The surface covered by this 71-residue minibinder was mostly loops, with a few strand residues, on a RICIN domain-containing protein from Actinomycetes. The sequence shown may be just one domain of that protein.

Target: MGLYEGEPNLIVNRLNGSRLTVQGGRCFDGALICSVRYATYDNYPQRWTTRKIGEEDEWTVGHVEITQGGKTFRLDVGSDEPKISPASQPLLKEPDDSDRQKWCFRSDWSGGGTHLVNIAPYLNRAAGLGLRDDFGLEWTEAALVRNFSTTEQLWYFTATYRDSIPN

Starting binder: MAKYESKDVTLEDLPPEERKVAEEIIKLYEAHYDEDTPGNILPIQFRGNPNVALAYDLKTGKLKMYVRIKQ

Folding the sequences together gives this model.
Amino acid sequence: MGLYEGEPNLIVNRLNGSRLTVQGGRCFDGALICSVRYATYDNYPQRWTTRKIGEEDEWTVGHVEITQGGKTFRLDVGSDEPKISPASQPLLKEPDDSDRQKWCFRSDWSGGGTHLVNIAPYLNRAAGLGLRDDFGLEWTEAALVRNFSTTEQLWYFTATYRDSIPN
Amino acid sequence: MAKYESKDVTLEDLPPEERKVAEEIIKLYEAHYDEDTPGNILPIQFRGNPNVALAYDLKTGKLKMYVRIKQ
Repeated sequence: MGLYEGEPNLIVNRLNGSRLTVQGGRCFDGALICSVRYATYDNYPQRWTTRKIGEEDEWTVGHVEITQGGKTFRLDVGSDEPKISPASQPLLKEPDDSDRQKWCFRSDWSGGGTHLVNIAPYLNRAAGLGLRDDFGLEWTEAALVRNFSTTEQLWYFTATYRDSIPN
Repeated sequence: MAKYESKDVTLEDLPPEERKVAEEIIKLYEAHYDEDTPGNILPIQFRGNPNVALAYDLKTGKLKMYVRIKQ
């Protein structure tokens, strides 16, 4: 069993339990990505399908996809040269063959039995998908951070989620 | 708990660089918003200013600014 099953899953942040989510509730070419904690956002697009396309060393390479209204979109790193400082912004794009839409997944078992996954853009694996420091709002911007496999850079996949903060 | 202030604002209340970013994002989202869109709150954050965030209500057009209180 790999990191992903081809079924839609929540992608949940280890640090604060937030779920990778399309901002504003609507998928389209150029839509922005955030991570949400509150039940208010449970019906926003946040169920992703990962699709494996290869392996390179300890990394599984794949696409991260989401479907709304019968149309499929992909997580895109937003730059052919993704950077940590200033951080490149991941976004949603229509599918293409670019390396910007390739993501690398590495298992991290430091969490004591929970299958945690470090997610990094194919184009720069030193830049892990994580959370920008927030100030207590209902959402946090997803961002590229220096990849030290810290808790805000670790995610787990689940079909169910019970830790949403009620309104 | 969280340490921030919030207030209702307009786009003209924003510094020029942040206003341009917010206008572009809002315009893009309004072009795709419809009654079937789940939810109506569009969060906007700025890479160059981690102390400010916005929430734009796609249904009402109202904009709220959140400003981090240091300490």

All structures and binding outcomes here were predicted by a model, not measured. Each variant was built on the best design so far, the incumbent, and compared with it. Target residues are labelled as such; all others belong to the binder.

H32W changed a helix histidine that rested against target F28. It was predicted to be neutral and was not kept. The tryptophan still met target F28 and added a backbone hydrogen bond to target R26, suggesting that either ring could serve here.

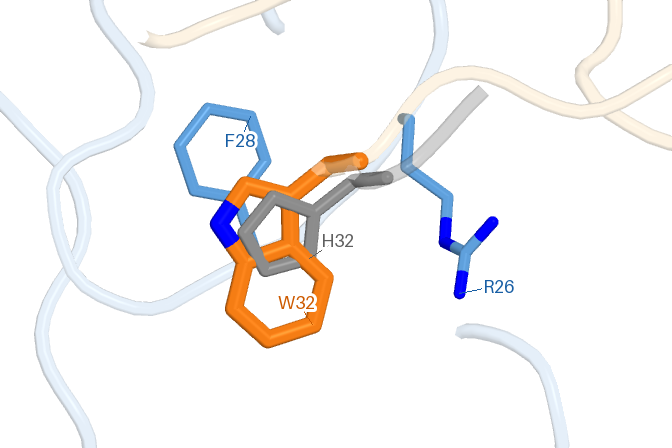
H32W beside target R26 and F28, with the old side chain gray, the new one orange and target residues blue. These views use one predicted model apiece and draw its polar contacts as dashes; only those that persist from model to model count as bonds in the text.

I25F+Q45E altered a helix isoleucine lying on target L32 and a loop glutamine that hydrogen bonded to the backbone of target E141. The pair was predicted to bind worse. No reliable pose emerged, so crowding by the phenylalanine and repulsion between the glutamates were only guesses.

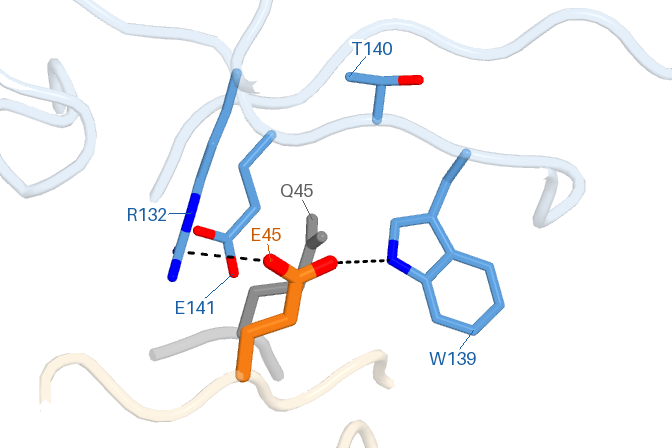
Q45E with target R132, W139, T140 and E141.

V52S replaced a third-strand valine that only grazed target F135. It scored level with the incumbent, which stayed. Serine was just as peripheral, which probably explained the indifference.

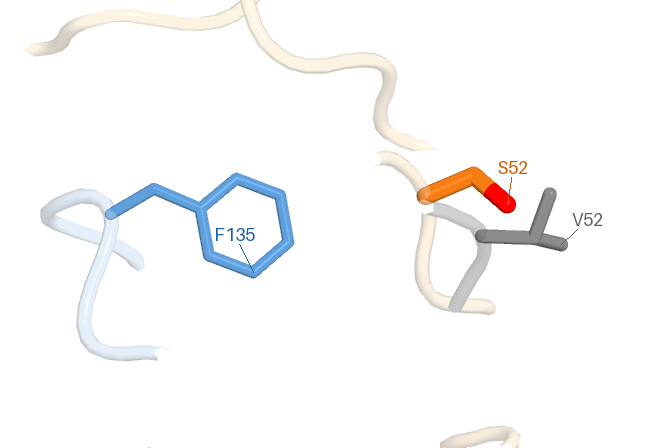
V52S near target F135.

I41V trimmed a second-strand residue whose backbone hydrogen bonded to target Y44. Predicted binding was essentially unchanged, and isoleucine was retained. Valine made the same bond, as one might expect of a main-chain interaction.

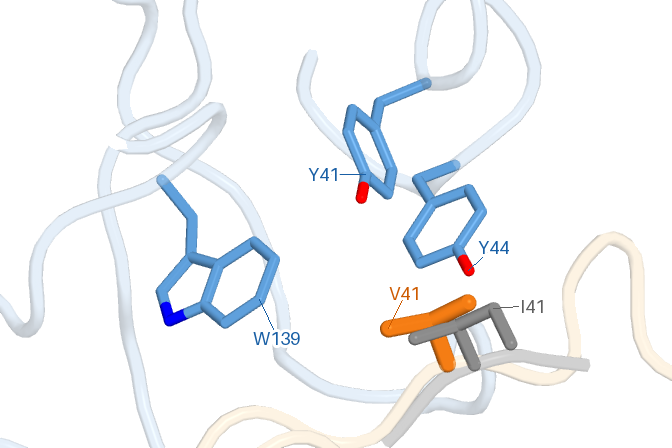
I41V with target Y41, Y44 and W139.

T37S+R68N shortened a loop threonine touching target G25 and a fourth-strand arginine lying against target F135. This was predicted to boost binding, and the variant became the incumbent. S37 only brushed target R26, while N68 still met target F135. Elsewhere, Q45 gained a backbone hydrogen bond to target E141, and R47 reached target A87. Smaller side chains may have let the binder settle better, but neither substitution was tested alone.

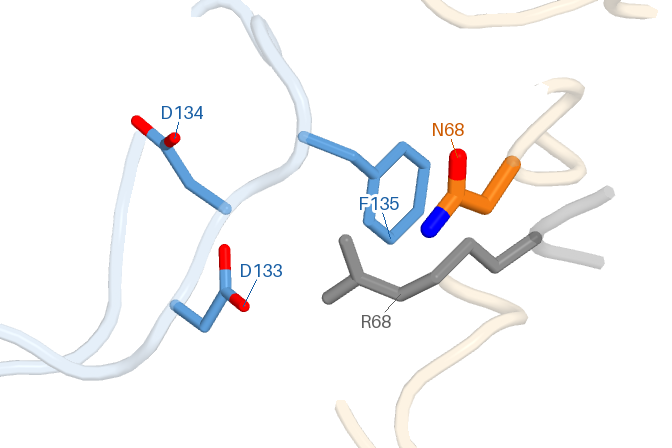
R68N with target D133, D134 and F135.

N51Y+A55L enlarged a loop asparagine and a third-strand alanine, in marginal contact with target F135 and W139 respectively. The combination was computed to be unfavorable. L55 did pack against target W139, but Y51 found no lasting partner. Hydrogen bonds from Q45 to target E141 and from F46 to target R132 were lost, as was the contact of Y66 with target L137. The added bulk may have displaced neighboring interactions.

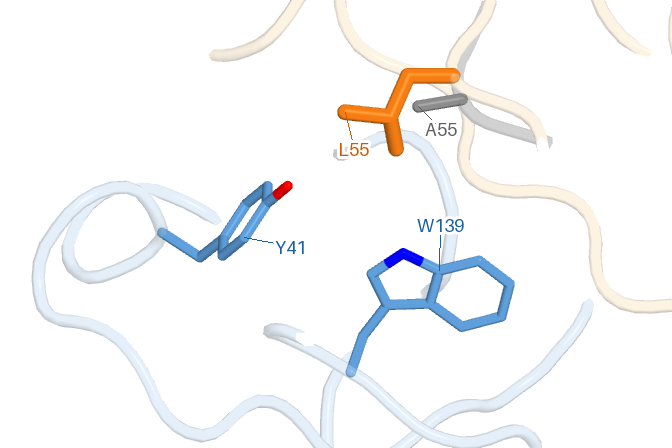
A55L with target Y41 and W139.

H32A+P43L removed the ring on target F28 along with a second-strand proline, which sat against target Q23 and W139 and bonded to that glutamine through its backbone. The variant was predicted to bind far worse. The complex was too uncertain to read contacts from, though losing both an aromatic contact and the proline's rigidity was a plausible cause.

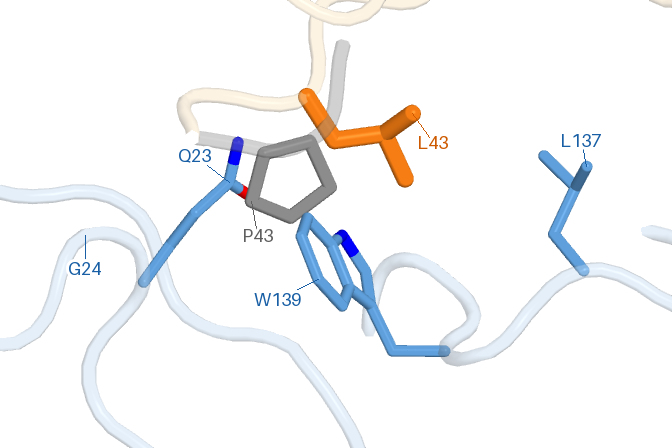
P43L with target Q23, G24, L137 and W139.

Y33D put an acid in place of a loop tyrosine that had no consistent target contact. It was predicted to be beneficial and was carried forward. D33 formed a salt bridge with target R26, L58 packed against the same arginine, and S37 hydrogen bonded to the backbone of target G25, although Y29 left target G24. Giving an idle position a complementary charge likely drove the gain.

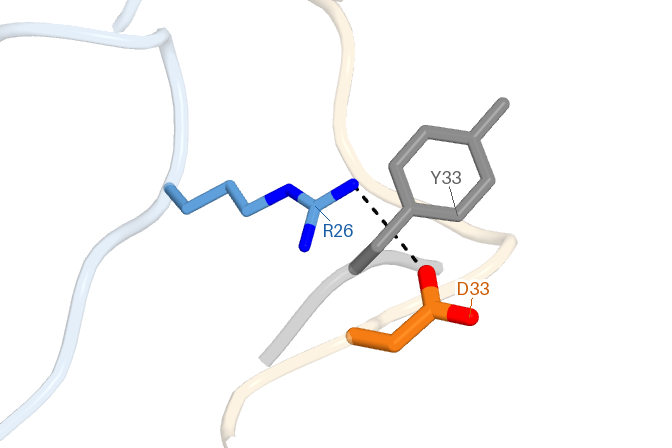
Y33D beside target R26.

I41F enlarged the isoleucine that now leaned on target Y41 besides bonding to target Y44. It scored below the incumbent. Phenylalanine kept both interactions and also reached target W139, so the contacts did not explain the drop. Since valine had been tolerated earlier, the strand may have preferred a compact, beta-branched residue.

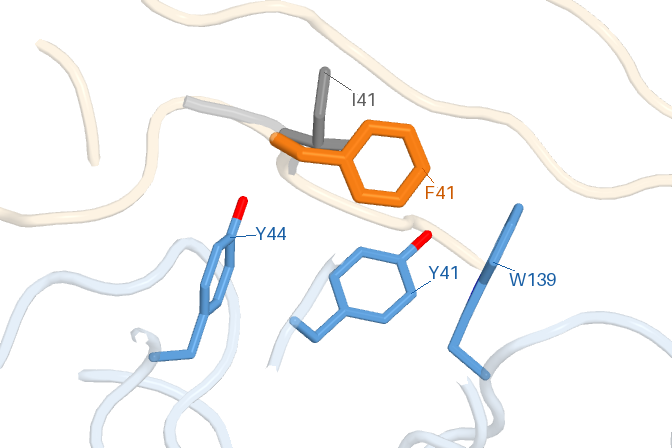
I41F among target Y41, Y44 and W139.

N68W placed an indole where asparagine met target F135. The substitution was predicted to diminish binding. Tryptophan still touched that phenylalanine, and Y4 gained a hydrogen bond to its backbone. No lost contact accounted for the result, though it fitted the idea that position 68 had little use for bulk.

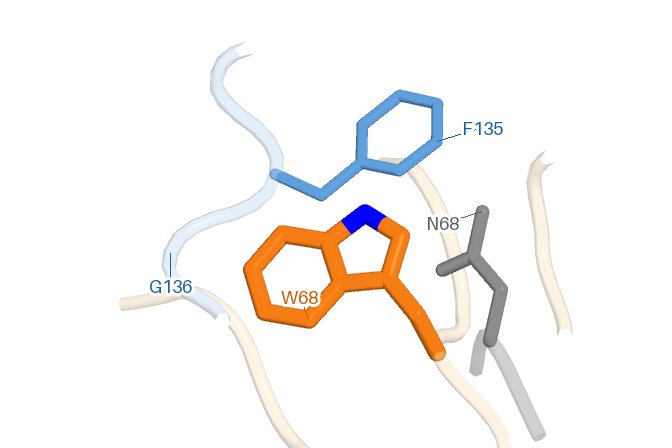
N68W with target F135 and G136.

Q45S shortened the glutamine that held target E141 through packing and through both side-chain and backbone hydrogen bonds. It was predicted to be deleterious. Serine kept only the packing, and S37 lost its bond to target G25. Serine was probably too short to reach the target's main chain as glutamine's amide had.

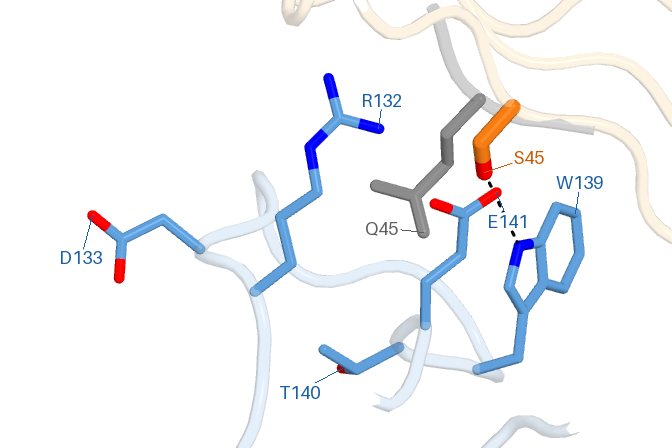
Q45S with target R132, D133, W139, T140 and E141.

L28K+H32P changed two helix residues lying on target F28, with H32 also making a backbone hydrogen bond to target R26. The variant scored far below the incumbent. K28 stayed on target F28 and hydrogen bonded to the backbone of target G30, but P32 had no stable contact, and L58 came off target R26. Proline lacks a backbone NH and may have distorted the helix, although the lysine's share could not be separated.

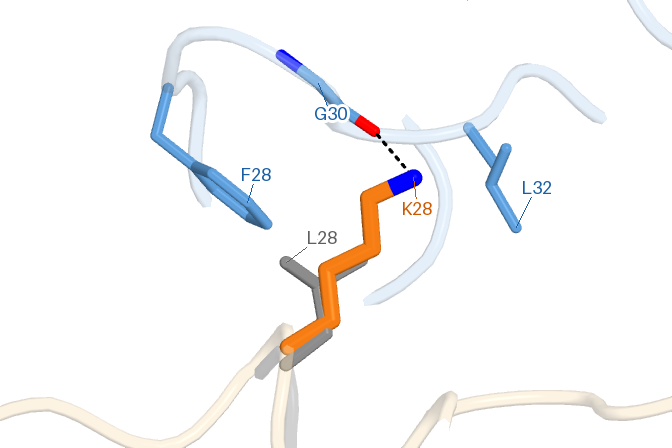
L28K with target F28, G30 and L32.

G39Y added a large side chain to a loop glycine that skimmed target G24, R26 and Y44. It was computed to be strongly unfavorable. The tyrosine spread across target G25, N43, Y44 and P45 and made new hydrogen bonds, yet Y4, S37 and P38 each lost an interaction. The loop probably needed glycine's small size or unusual backbone angles more than extra contacts.

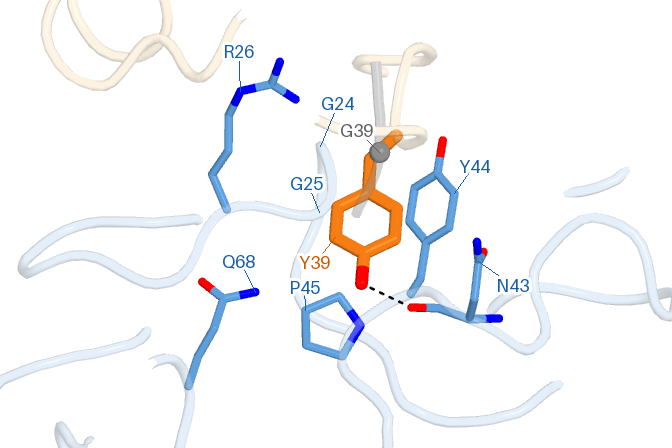
G39Y with target residues including G25, R26, N43, Y44 and P45.

P43V+Q45H replaced the proline on target Q23 and W139 and the glutamine bonded to target E141. Together they were predicted to diminish binding sharply. V43 kept the backbone bond to target Q23 but packed only against target W139. H45 touched target E141 without hydrogen bonding, and F46 lost its bond to target R132. Both substitutions may have loosened this stretch.

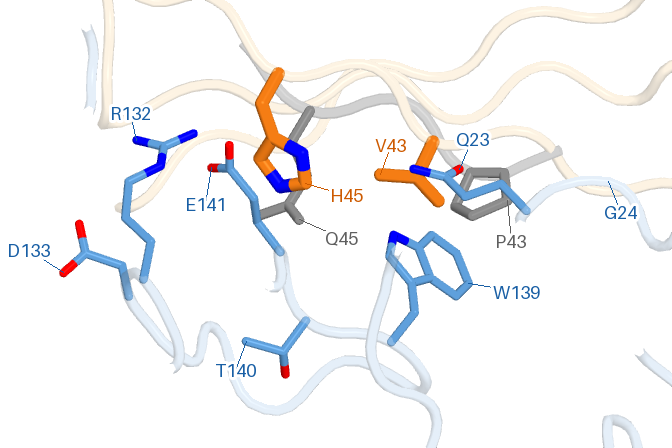
P43V+Q45H with target residues including Q23, R132, W139 and E141.

V67Y enlarged a fourth-strand valine at the fringe of target F135. The variant was predicted to bind much worse. Tyrosine made no persistent contact, and while I69 gained target F135 and L137, Y4 lost target F135 and G136. This suggested an indirect effect, perhaps a shift in the binder's sheet.

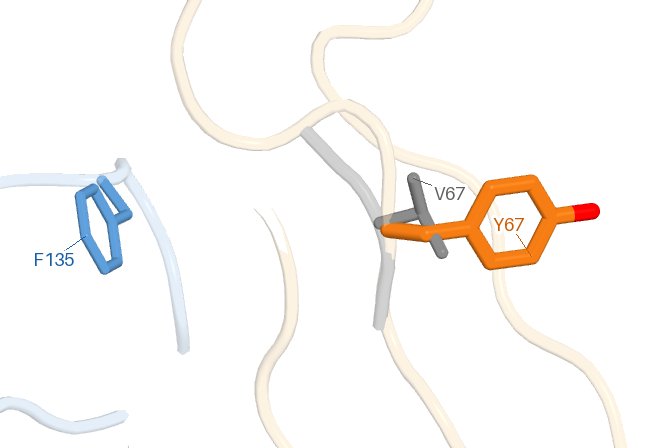
V67Y near target F135.

H32T exchanged only the histidine that lay on target F28 and bonded through its backbone to target R26. It was predicted to be highly deleterious. Threonine kept both interactions and added a hydrogen bond to target R26, while Y66 lost target W139. Given the neutral tryptophan, a flat ring probably suited this spot better than a small, beta-branched residue, which also tends to fit helices poorly.

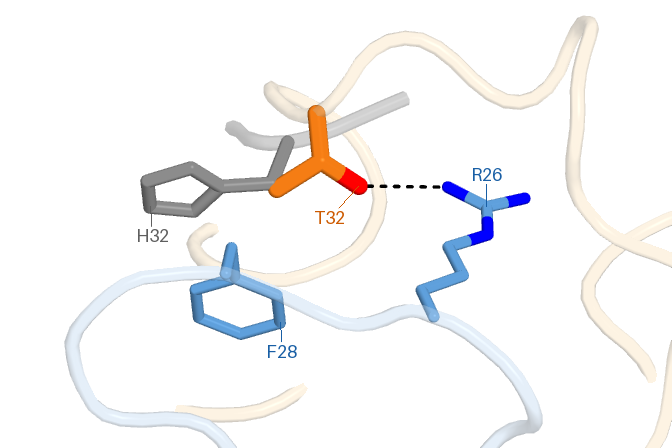
H32T beside target R26 and F28.

R47A cut back a loop arginine that touched target A87. It scored above the incumbent and took its place. Alanine nestled against target P86 and A87, and Q45 took over from F46 in making a backbone bond to target R132, though N40 lost one to target Y44. R47 had been close to target R132 in the starting design, so relief of charge repulsion may have helped, along with a closer fit.

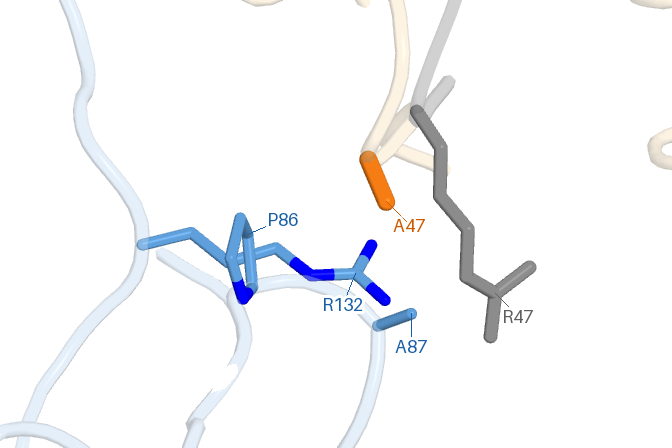
R47A with target P86, A87 and R132.

I25H+L28D made polar two helix residues that covered target L32 and F28 respectively. The pair was computed to be very unfavorable. The binder could not be placed with confidence, but a hydrophobic patch would be expected to make a poor partner for these side chains, especially aspartate.

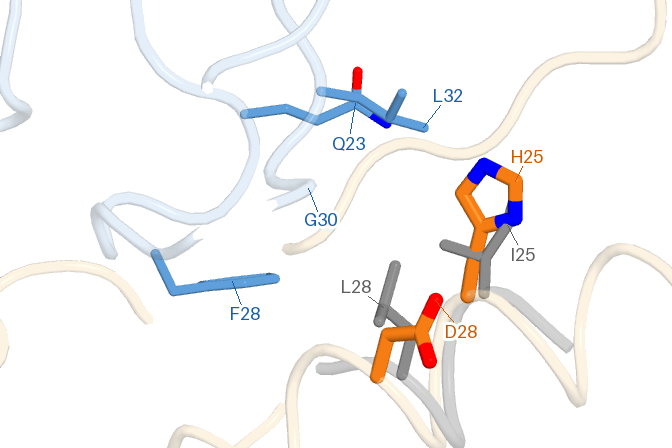
I25H+L28D with target Q23, F28, G30 and L32.

Y29M+Q45W replaced two residues that hydrogen bonded to the target's backbone: the helix tyrosine at target Q23 and L32, and the glutamine at target D133 and E141. The variant was predicted to bind far worse. M29 lay against target G24, R26 and F28, and W45 covered a broad patch including target W139, T140 and E141, but neither made hydrogen bonds. Extra packing apparently could not replace those polar anchors.

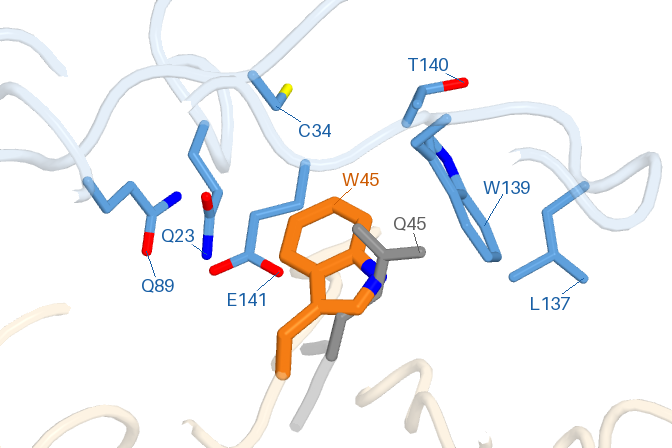
Q45W with target residues including Q23, C34, W139, T140 and E141.

The best design overall was therefore Y33D+T37S+R47A+R68N, which was predicted to bind far better than the start and had a confidently modelled interface.

Final binder: MAKYESKDVTLEDLPPEERKVAEEIIKLYEAHDDEDSPGNILPIQFAGNPNVALAYDLKTGKLKMYVNIKQ

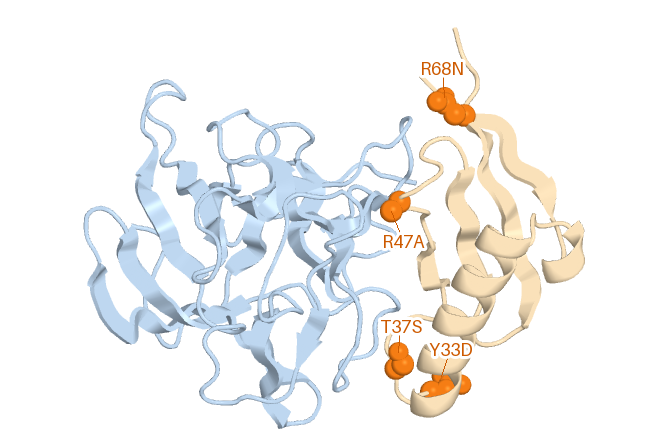
The final complex, with the target pale blue, the binder pale orange and side chains that differ from the start as orange spheres.

For this target, the predictions favored a helix with hydrophobic residues at 25 and 28 over target L32 and F28, tyrosine at 29 to bond to the target's backbone, and an aromatic ring at 32. They favored an acid at 33 for target R26, glycine at 39, isoleucine or valine at 41, proline at 43 against target Q23 and W139, glutamine at 45 for hydrogen bonding, and a small, uncharged residue at 47. On the sheet, Y4 and Y66 covered target F135 and L137, with a modest side chain preferred at 68. The evidence for 25, 28, 29 and 43 came only from paired substitutions, and Y4 and Y66 were never varied.

The predictions disfavored large aromatics at 39, 41, 67 and 68, charges on the helix's hydrophobic face, and giving up hydrogen bonds to the target's backbone in exchange for more packing.